Designing a minibinder against a GCN5-related N-acetyltransferase

The target, a GCN5-related N-acetyltransferase from Trueperaceae: MHSPTPAAAPLHTRPAALQDAGIIYELYCGAPSYFELISIPPPTPLEVERELEAAVLDPKRCTELVVHEGEVVGYLDYKLDYPEEGDATVNLLLIPENLQSRGYGRRTITLLEERLRGRVKRVLASIYGQNSRAKRFWDSLGYRFAIDARPVLEWYAKEL

The starting minibinder, 64 residues long: MEFFSLHDRIKEKSVEILIDFLKKKGISEEDIEKIVKELEEEMDKAKDPNELVQAYRKIKKRYD

Here is the predicted structure of the unmutated complex.
Amino acid sequence: MHSPTPAAAPLHTRPAALQDAGIIYELYCGAPSYFELISIPPPTPLEVERELEAAVLDPKRCTELVVHEGEVVGYLDYKLDYPEEGDATVNLLLIPENLQSRGYGRRTITLLEERLRGRVKRVLASIYGQNSRAKRFWDSLGYRFAIDARPVLEWYAKEL
Amino acid sequence: MEFFSLHDRIKEKSVEILIDFLKKKGISEEDIEKIVKELEEEMDKAKDPNELVQAYRKIKKRYD
Repeated sequence: MHSPTPAAAPLHTRPAALQDAGIIYELYCGAPSYFELISIPPPTPLEVERELEAAVLDPKRCTELVVHEGEVVGYLDYKLDYPEEGDATVNLLLIPENLQSRGYGRRTITLLEERLRGRVKRVLASIYGQNSRAKRFWDSLGYRFAIDARPVLEWYAKEL
Repeated sequence: MEFFSLHDRIKEKSVEILIDFLKKKGISEEDIEKIVKELEEEMDKAKDPNELVQAYRKIKKRYD
């Protein structure tokens, strides 16, 4: 008699740890068009490792892997109480190109918003460069232009 | 000081963009050097790319 396998979680996130640097690097490699668009080379494996080390030391910063049915499908990086107390700012939501258009990005942000409801008042999304696709994505979730630092970056925002 | 990452690449890009912006505004090379030094000092305090870009934004606004 075999015990039934526990039900797989449909979509969730888990904190990234230093041993996840390789997985995160592979996710970056899966999104070459994003780095071309923002005119910044993708990070090297060493740079990913260093970023994770820095993130672990920042108590307000949350770096997480997006998991769907036991498989890593994305990377979420956000910061609490920034730029103001009561805010949360998404630095990066990355879904590899071959996994896009399956709703993973939208589901991840919806899950994050529910997690933060009652804890933060506003979520901001960092949009690097001139990224019309990202703007349409965030707009479709109810985010609107909020803070201007173009051409480097702009922030869209949504009150929760 | 041990941070090598996407953070450092965004810092470099932001400095390049600020220099280009100040040149288009007619700011002297001597003054540009001083402004960039101020930006780099503020960016050394930043813990992540969002803090870097906020430093850039605040300095750029002085010359809009």

The binder meets the target mainly through its first and third helices. The first lies along target Ile40, Tyr128 and Pro151, while the third faces target Lys79, Tyr82 and the stretch of strands and loop from Ile147 to Trp155. All structures and binding outcomes here are computed predictions, not measurements. Each mutant is made from the baseline, the best design so far, and compared with it.

What does Val53Thr do in the binder's third helix? It is predicted to impair binding. Valine rests against target Val152, Leu153 and Trp155, and the mutant cannot be placed reliably. Threonine has almost the same shape, so the likely cost is putting a hydroxyl into greasy surroundings.

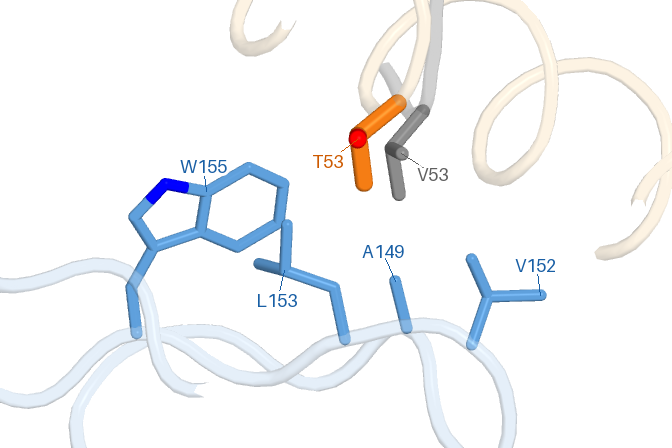
Val53Thr, with the old side chain in gray, the new one in orange, and target Val152, Leu153 and Trp155 in blue. Dashes in these pictures mark polar contacts in a single prediction; some don't hold up in repeat predictions, and the text doesn't count them.

One turn along, how does Arg57Asp fare? It scores below the baseline. Arginine lies against target Ile147, whereas the mutant has no dependable pose. Aspartate may be too short and too polar to cover that hydrophobic side chain.

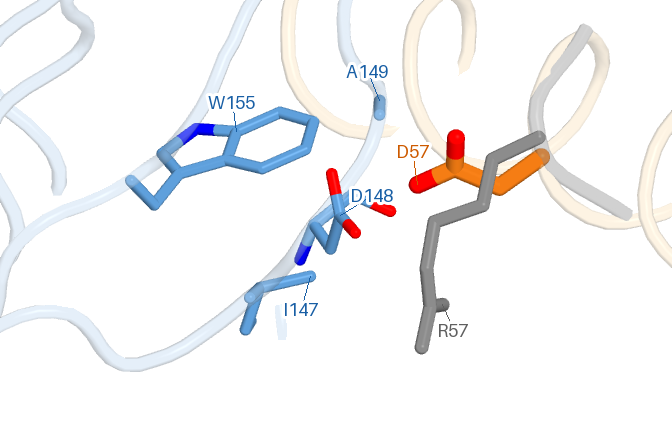
Arg57Asp beside target Ile147, Asp148, Ala149 and Trp155.

Does Phe3Ile, in the binder's opening loop, make a difference? It scores about level with the baseline and is not kept. Phenylalanine touches target Arg50, and isoleucine touches both Arg50 and Leu46, so either nonpolar side chain seems to serve.

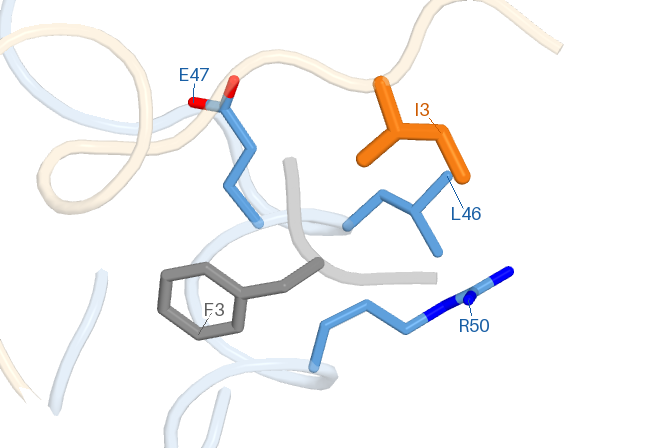
Phe3Ile with target Leu46, Glu47 and Arg50.

What about Glu2Trp/Phe3Asn/Ser5Asn, at the same end of the chain? This mutant is predicted to impair binding. In the baseline, Glu2 has no steady partner, Phe3 leans on target Arg50, and Ser5 grazes target Glu47. Losing the nonpolar contact could matter, but the new pose is uncertain and no single substitution can be blamed.

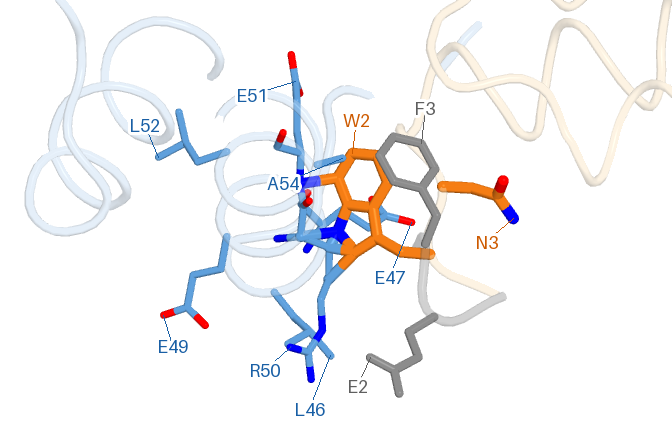
Glu2Trp and Phe3Asn near target Leu46, Glu47 and Arg50.

How does Phe4Asp/Val53Leu/Tyr56Ala compare? It scores below the baseline. Before the change, Phe4 meets target Arg50, Val53 sits on its hydrophobic patch, and Tyr56 brushes target Ala149 and Arg150. Afterward, no trustworthy arrangement emerges. Leucine might crowd the patch, or the two aromatic rings might be missed.

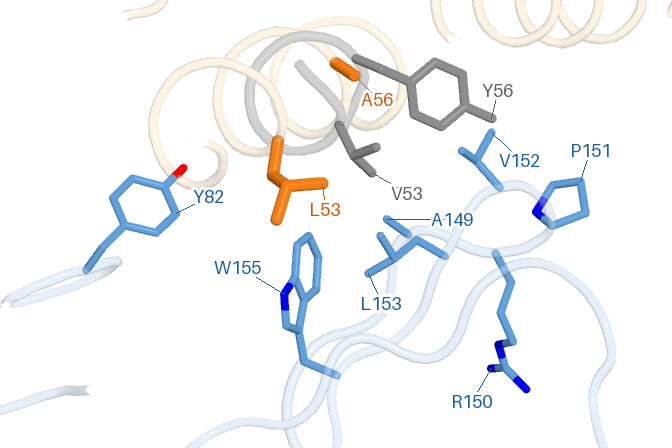
Val53Leu and Tyr56Ala with target Ala149, Arg150, Val152, Leu153 and Trp155.

What follows from two conservative substitutions, Glu2Gln/Glu51Asp? They are predicted to impair binding. Binder Glu51, early in the third helix, forms a salt bridge with target Lys79 and rests on Tyr82, while Glu2 holds no lasting contact. The shorter aspartate may struggle to reach the lysine, though the mutant's placement is too unsure to confirm this.

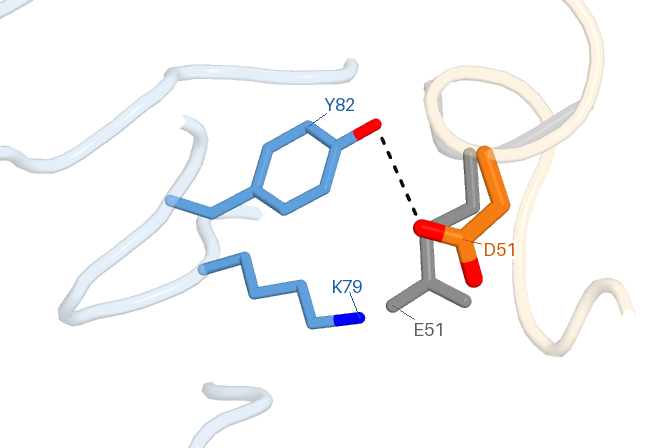
Binder Glu51Asp next to target Lys79 and Tyr82.

What happens with Leu6Phe/Gln54Tyr, one substitution in each contacting helix? The pair is predicted to improve binding and becomes the baseline. Leu6 touches only target Ile40, whereas Phe6 also reaches Ile38 and Tyr128 and makes a backbone hydrogen bond to the target's Glu51. Tyr54 keeps glutamine's contacts with target Tyr82 and Trp155 and adds Pro83 and Ile147. Elsewhere, binder Ser5 settles against target Glu47, and binder Lys13 hydrogen bonds to the backbone of target Ile38. Both rings plausibly bury more nonpolar surface, but their contributions cannot be separated here.

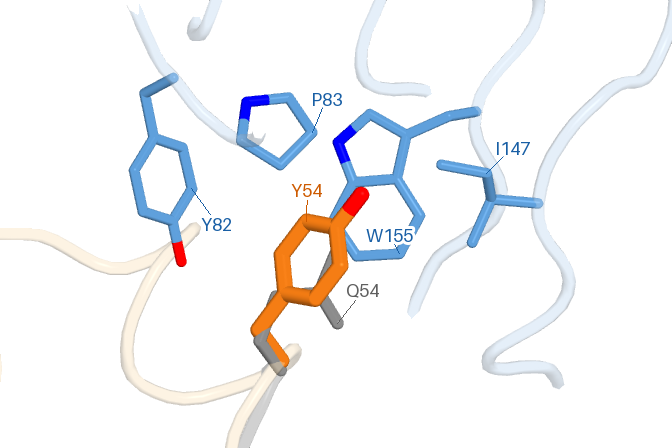
Gln54Tyr among target Tyr82, Pro83, Ile147 and Trp155.

Where does Arg9Met, in the first helix, land? It scores below the new baseline. Methionine retains arginine's contact with target Ile40 and adds Pro41. However, binder Lys13 loses its hydrogen bond, and binder Tyr56 loses contact with target Val152. Those losses may outweigh both the extra packing and the easing of a like-charge approach between binder Glu51 and target Asp58.

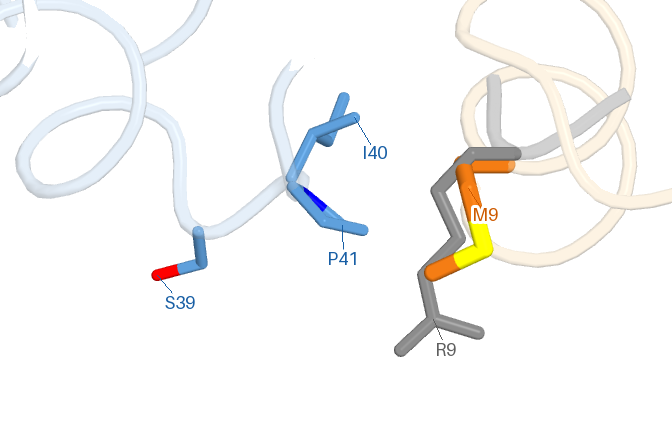
Arg9Met alongside target Ser39, Ile40 and Pro41.

And Ile10His/Pro49Tyr/Val53Asn? This combination is predicted to impair binding. In the baseline, Ile10 lies against target Ile40 and Tyr128, Pro49 just reaches Tyr128, and Val53 covers its usual patch. The mutant finds no convincing fit. A polar residue at 53 echoes the threonine result, although the other substitutions may contribute.

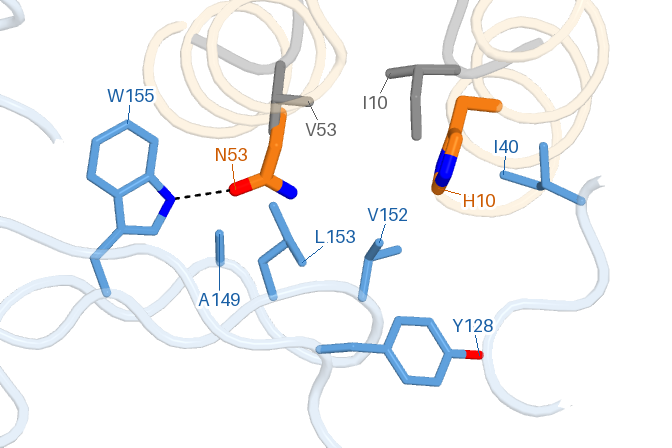
Val53Asn and Ile10His with target Ile40, Tyr128, Val152, Leu153 and Trp155.

What is the effect of Tyr54Val? It scores below the baseline. Tyrosine spans target Tyr82, Pro83, Ile147 and Trp155, and with valine the binder's position becomes uncertain. Hydrophobic character alone appears insufficient here, perhaps because a short, branched side chain lacks the ring's reach.

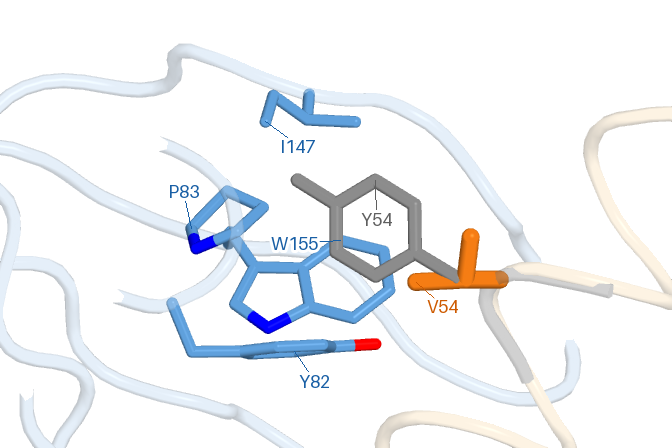
Tyr54Val facing target Tyr82, Pro83, Ile147 and Trp155.

How does the binder respond to Glu51Arg? The substitution is predicted to impair binding severely. Glutamate pairs with target Lys79 and touches Tyr82, though it also sits near the target's negative Asp58. The mutant yields no reliable structure, but replacing a salt bridge with two neighboring positive charges is a plausible cause.

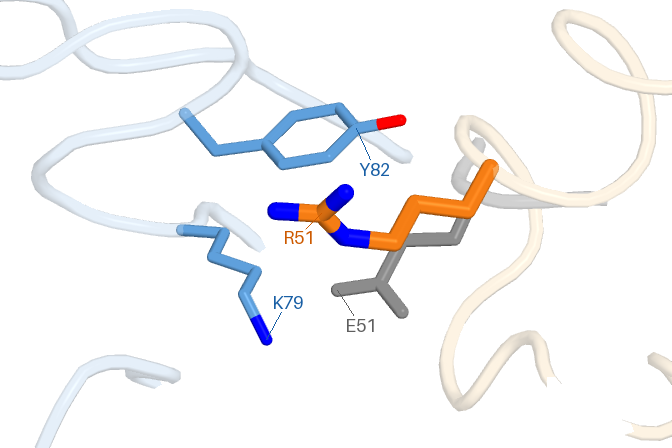
Binder Glu51Arg beside target Lys79 and Tyr82.

What comes of exchanging rings with Tyr56His? The mutant scores below the baseline. Tyr56, in the third helix, now rests on target Ala149 and Val152. The smaller, more polar histidine may cover them less well, though its contacts cannot be assigned with confidence.

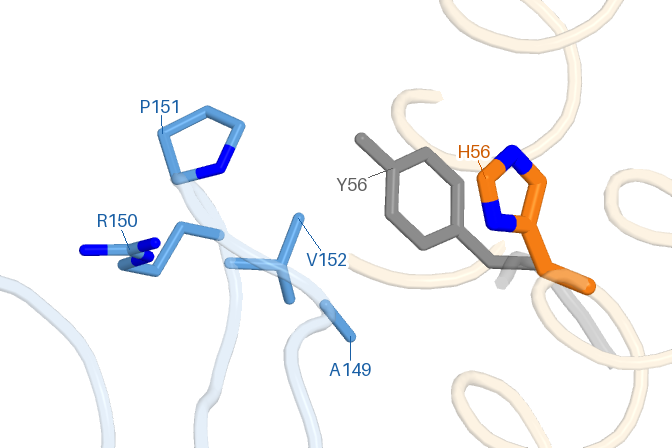
Tyr56His with target Ala149, Arg150, Pro151 and Val152.

Next door, what does Arg57Tyr do? It is predicted to improve binding and is carried forward. Arginine touches target Ile147 and Ala149 and hydrogen bonds to the backbone of Asp148, whereas tyrosine lies against Ile147 and Asp148. Among other shifts, binder Asn50 gains packing and a backbone hydrogen bond with target Tyr128 while losing its bond to Trp155. Taken with the aspartate result, this suggests that position 57 needs a sizeable packing surface more than a positive charge.

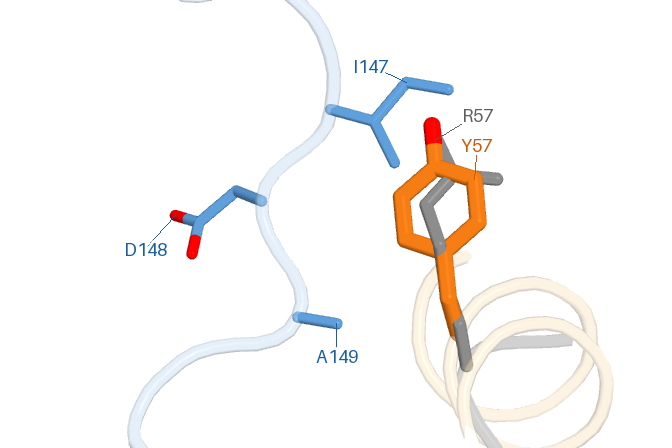
Arg57Tyr near target Ile147, Asp148 and Ala149.

How does Lys13Ile/Asn50Glu/Lys60Arg turn out? It scores above the baseline and replaces it. Ile13 touches target Val152 more lightly than lysine does. Glu50 gives up asparagine's hydrogen bonds to target Asn91 and Ser126, keeps one to Tyr128, still packs against Asn91 and Tyr128, and adds Leu153. Arg60 hydrogen bonds to the backbone of target Asp148, where Lys60 has no steady contact, and binder Asp48 gains a bond to target Asn91. The new bonds may explain the gain, but the credit belongs to the three substitutions together.

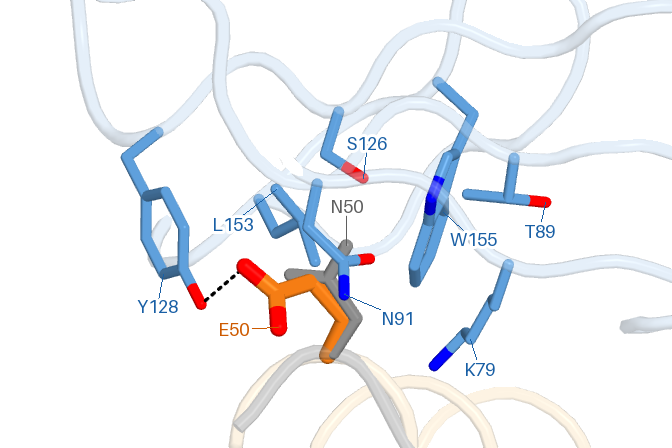
Binder Asn50Glu among target Asn91, Ser126, Tyr128 and Leu153.

What does trimming the first helix's side chain with Ile17Ala bring? It is predicted to improve binding and is also kept. Both residues touch target Pro151, so the local contact does not explain the result. Elsewhere, binder Ile13 settles onto target Val152, and binder Tyr56 and Arg60 hydrogen bond to the backbone of target Arg150, while binder Glu50 leaves target Leu153. The smaller residue may let this target loop nestle closer.

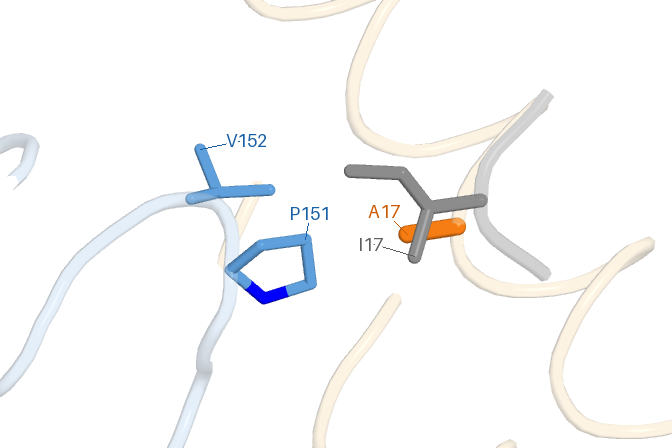
Ile17Ala next to target Pro151 and Val152.

What of Ser5Tyr/Pro49Ala/Tyr54Asn? It scores far below the baseline. Ser5 has packing and a backbone hydrogen bond with target Glu47, which Tyr5 only grazes. Position 49 skims target Tyr128 either way. Asn54 touches and hydrogen bonds to target Tyr82 but lacks tyrosine's contacts with Pro83 and Trp155, and binder Glu50 stops packing against target Tyr128. A cost for losing the ring would agree with Tyr54Val, although this mutant does not isolate it.

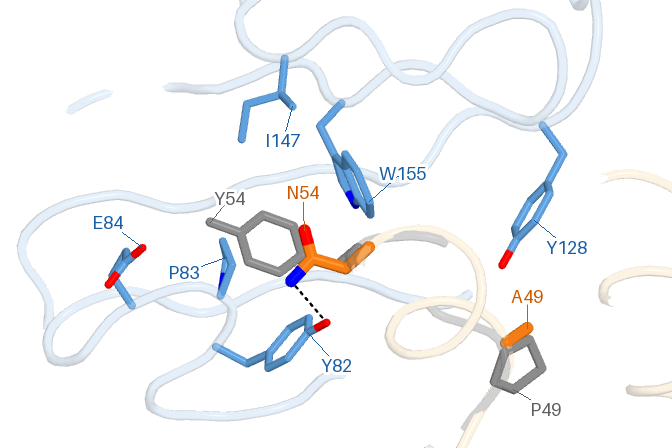
Tyr54Asn and Pro49Ala with target Tyr82, Pro83, Tyr128 and Trp155.

How does Ile10Ala, also in the first helix, fare? It is predicted to impair binding. Isoleucine bridges target Ile40, Tyr128 and Val152, while alanine scarcely reaches Val152. Binder Glu51 also loses its packing against target Lys79. Removing bulk here probably leaves a gap in the hydrophobic interface.

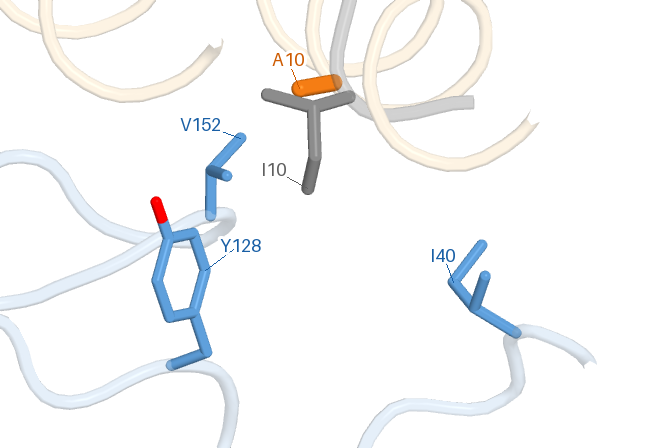
Ile10Ala between target Ile40, Tyr128 and Val152.

The best design overall carries Leu6Phe/Lys13Ile/Ile17Ala/Asn50Glu/Gln54Tyr/Arg57Tyr/Lys60Arg. It scores far above the start, and its interface is predicted with confidence.

Its sequence: MEFFSFHDRIKEISVEALIDFLKKKGISEEDIEKIVKELEEEMDKAKDPEELVYAYYKIRKRYD

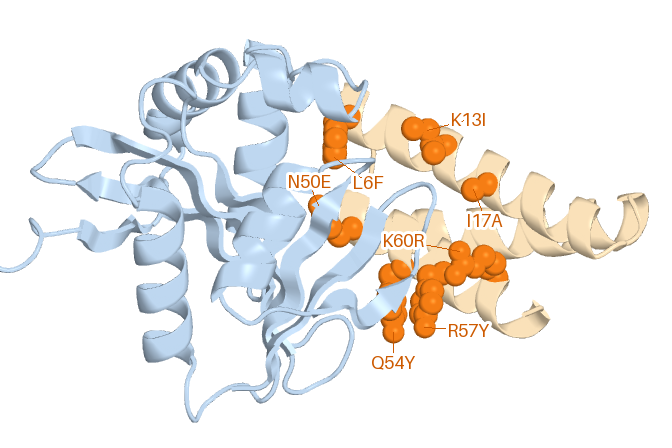
The whole final complex, with the target in pale blue, the binder in pale orange, and side chains that differ from the start as orange spheres.

So what does this target want from a binder? On the first helix, the predictions favor substantial hydrophobic side chains, Phe6 and Ile10, against target Ile40 and Tyr128, with arginine retained at 9 and a small residue at 17 opposite target Pro151. On the third, they favor valine at 53 against target Val152, Leu153 and Trp155, surrounded by tyrosines at 54, 56 and 57. Binder Asp48 and Glu51 supply negative partners for target Lys79. Glu50 and Arg60, supported only as a group with Ile13, offer hydrogen bonds to target Tyr128 and to the backbone of target Asp148 and Arg150, respectively.

The predictions argue against polar residues at 53, small side chains at 10 or 54, histidine at 56, aspartate at 57 and, most strongly among single substitutions, a positive charge at binder position 51.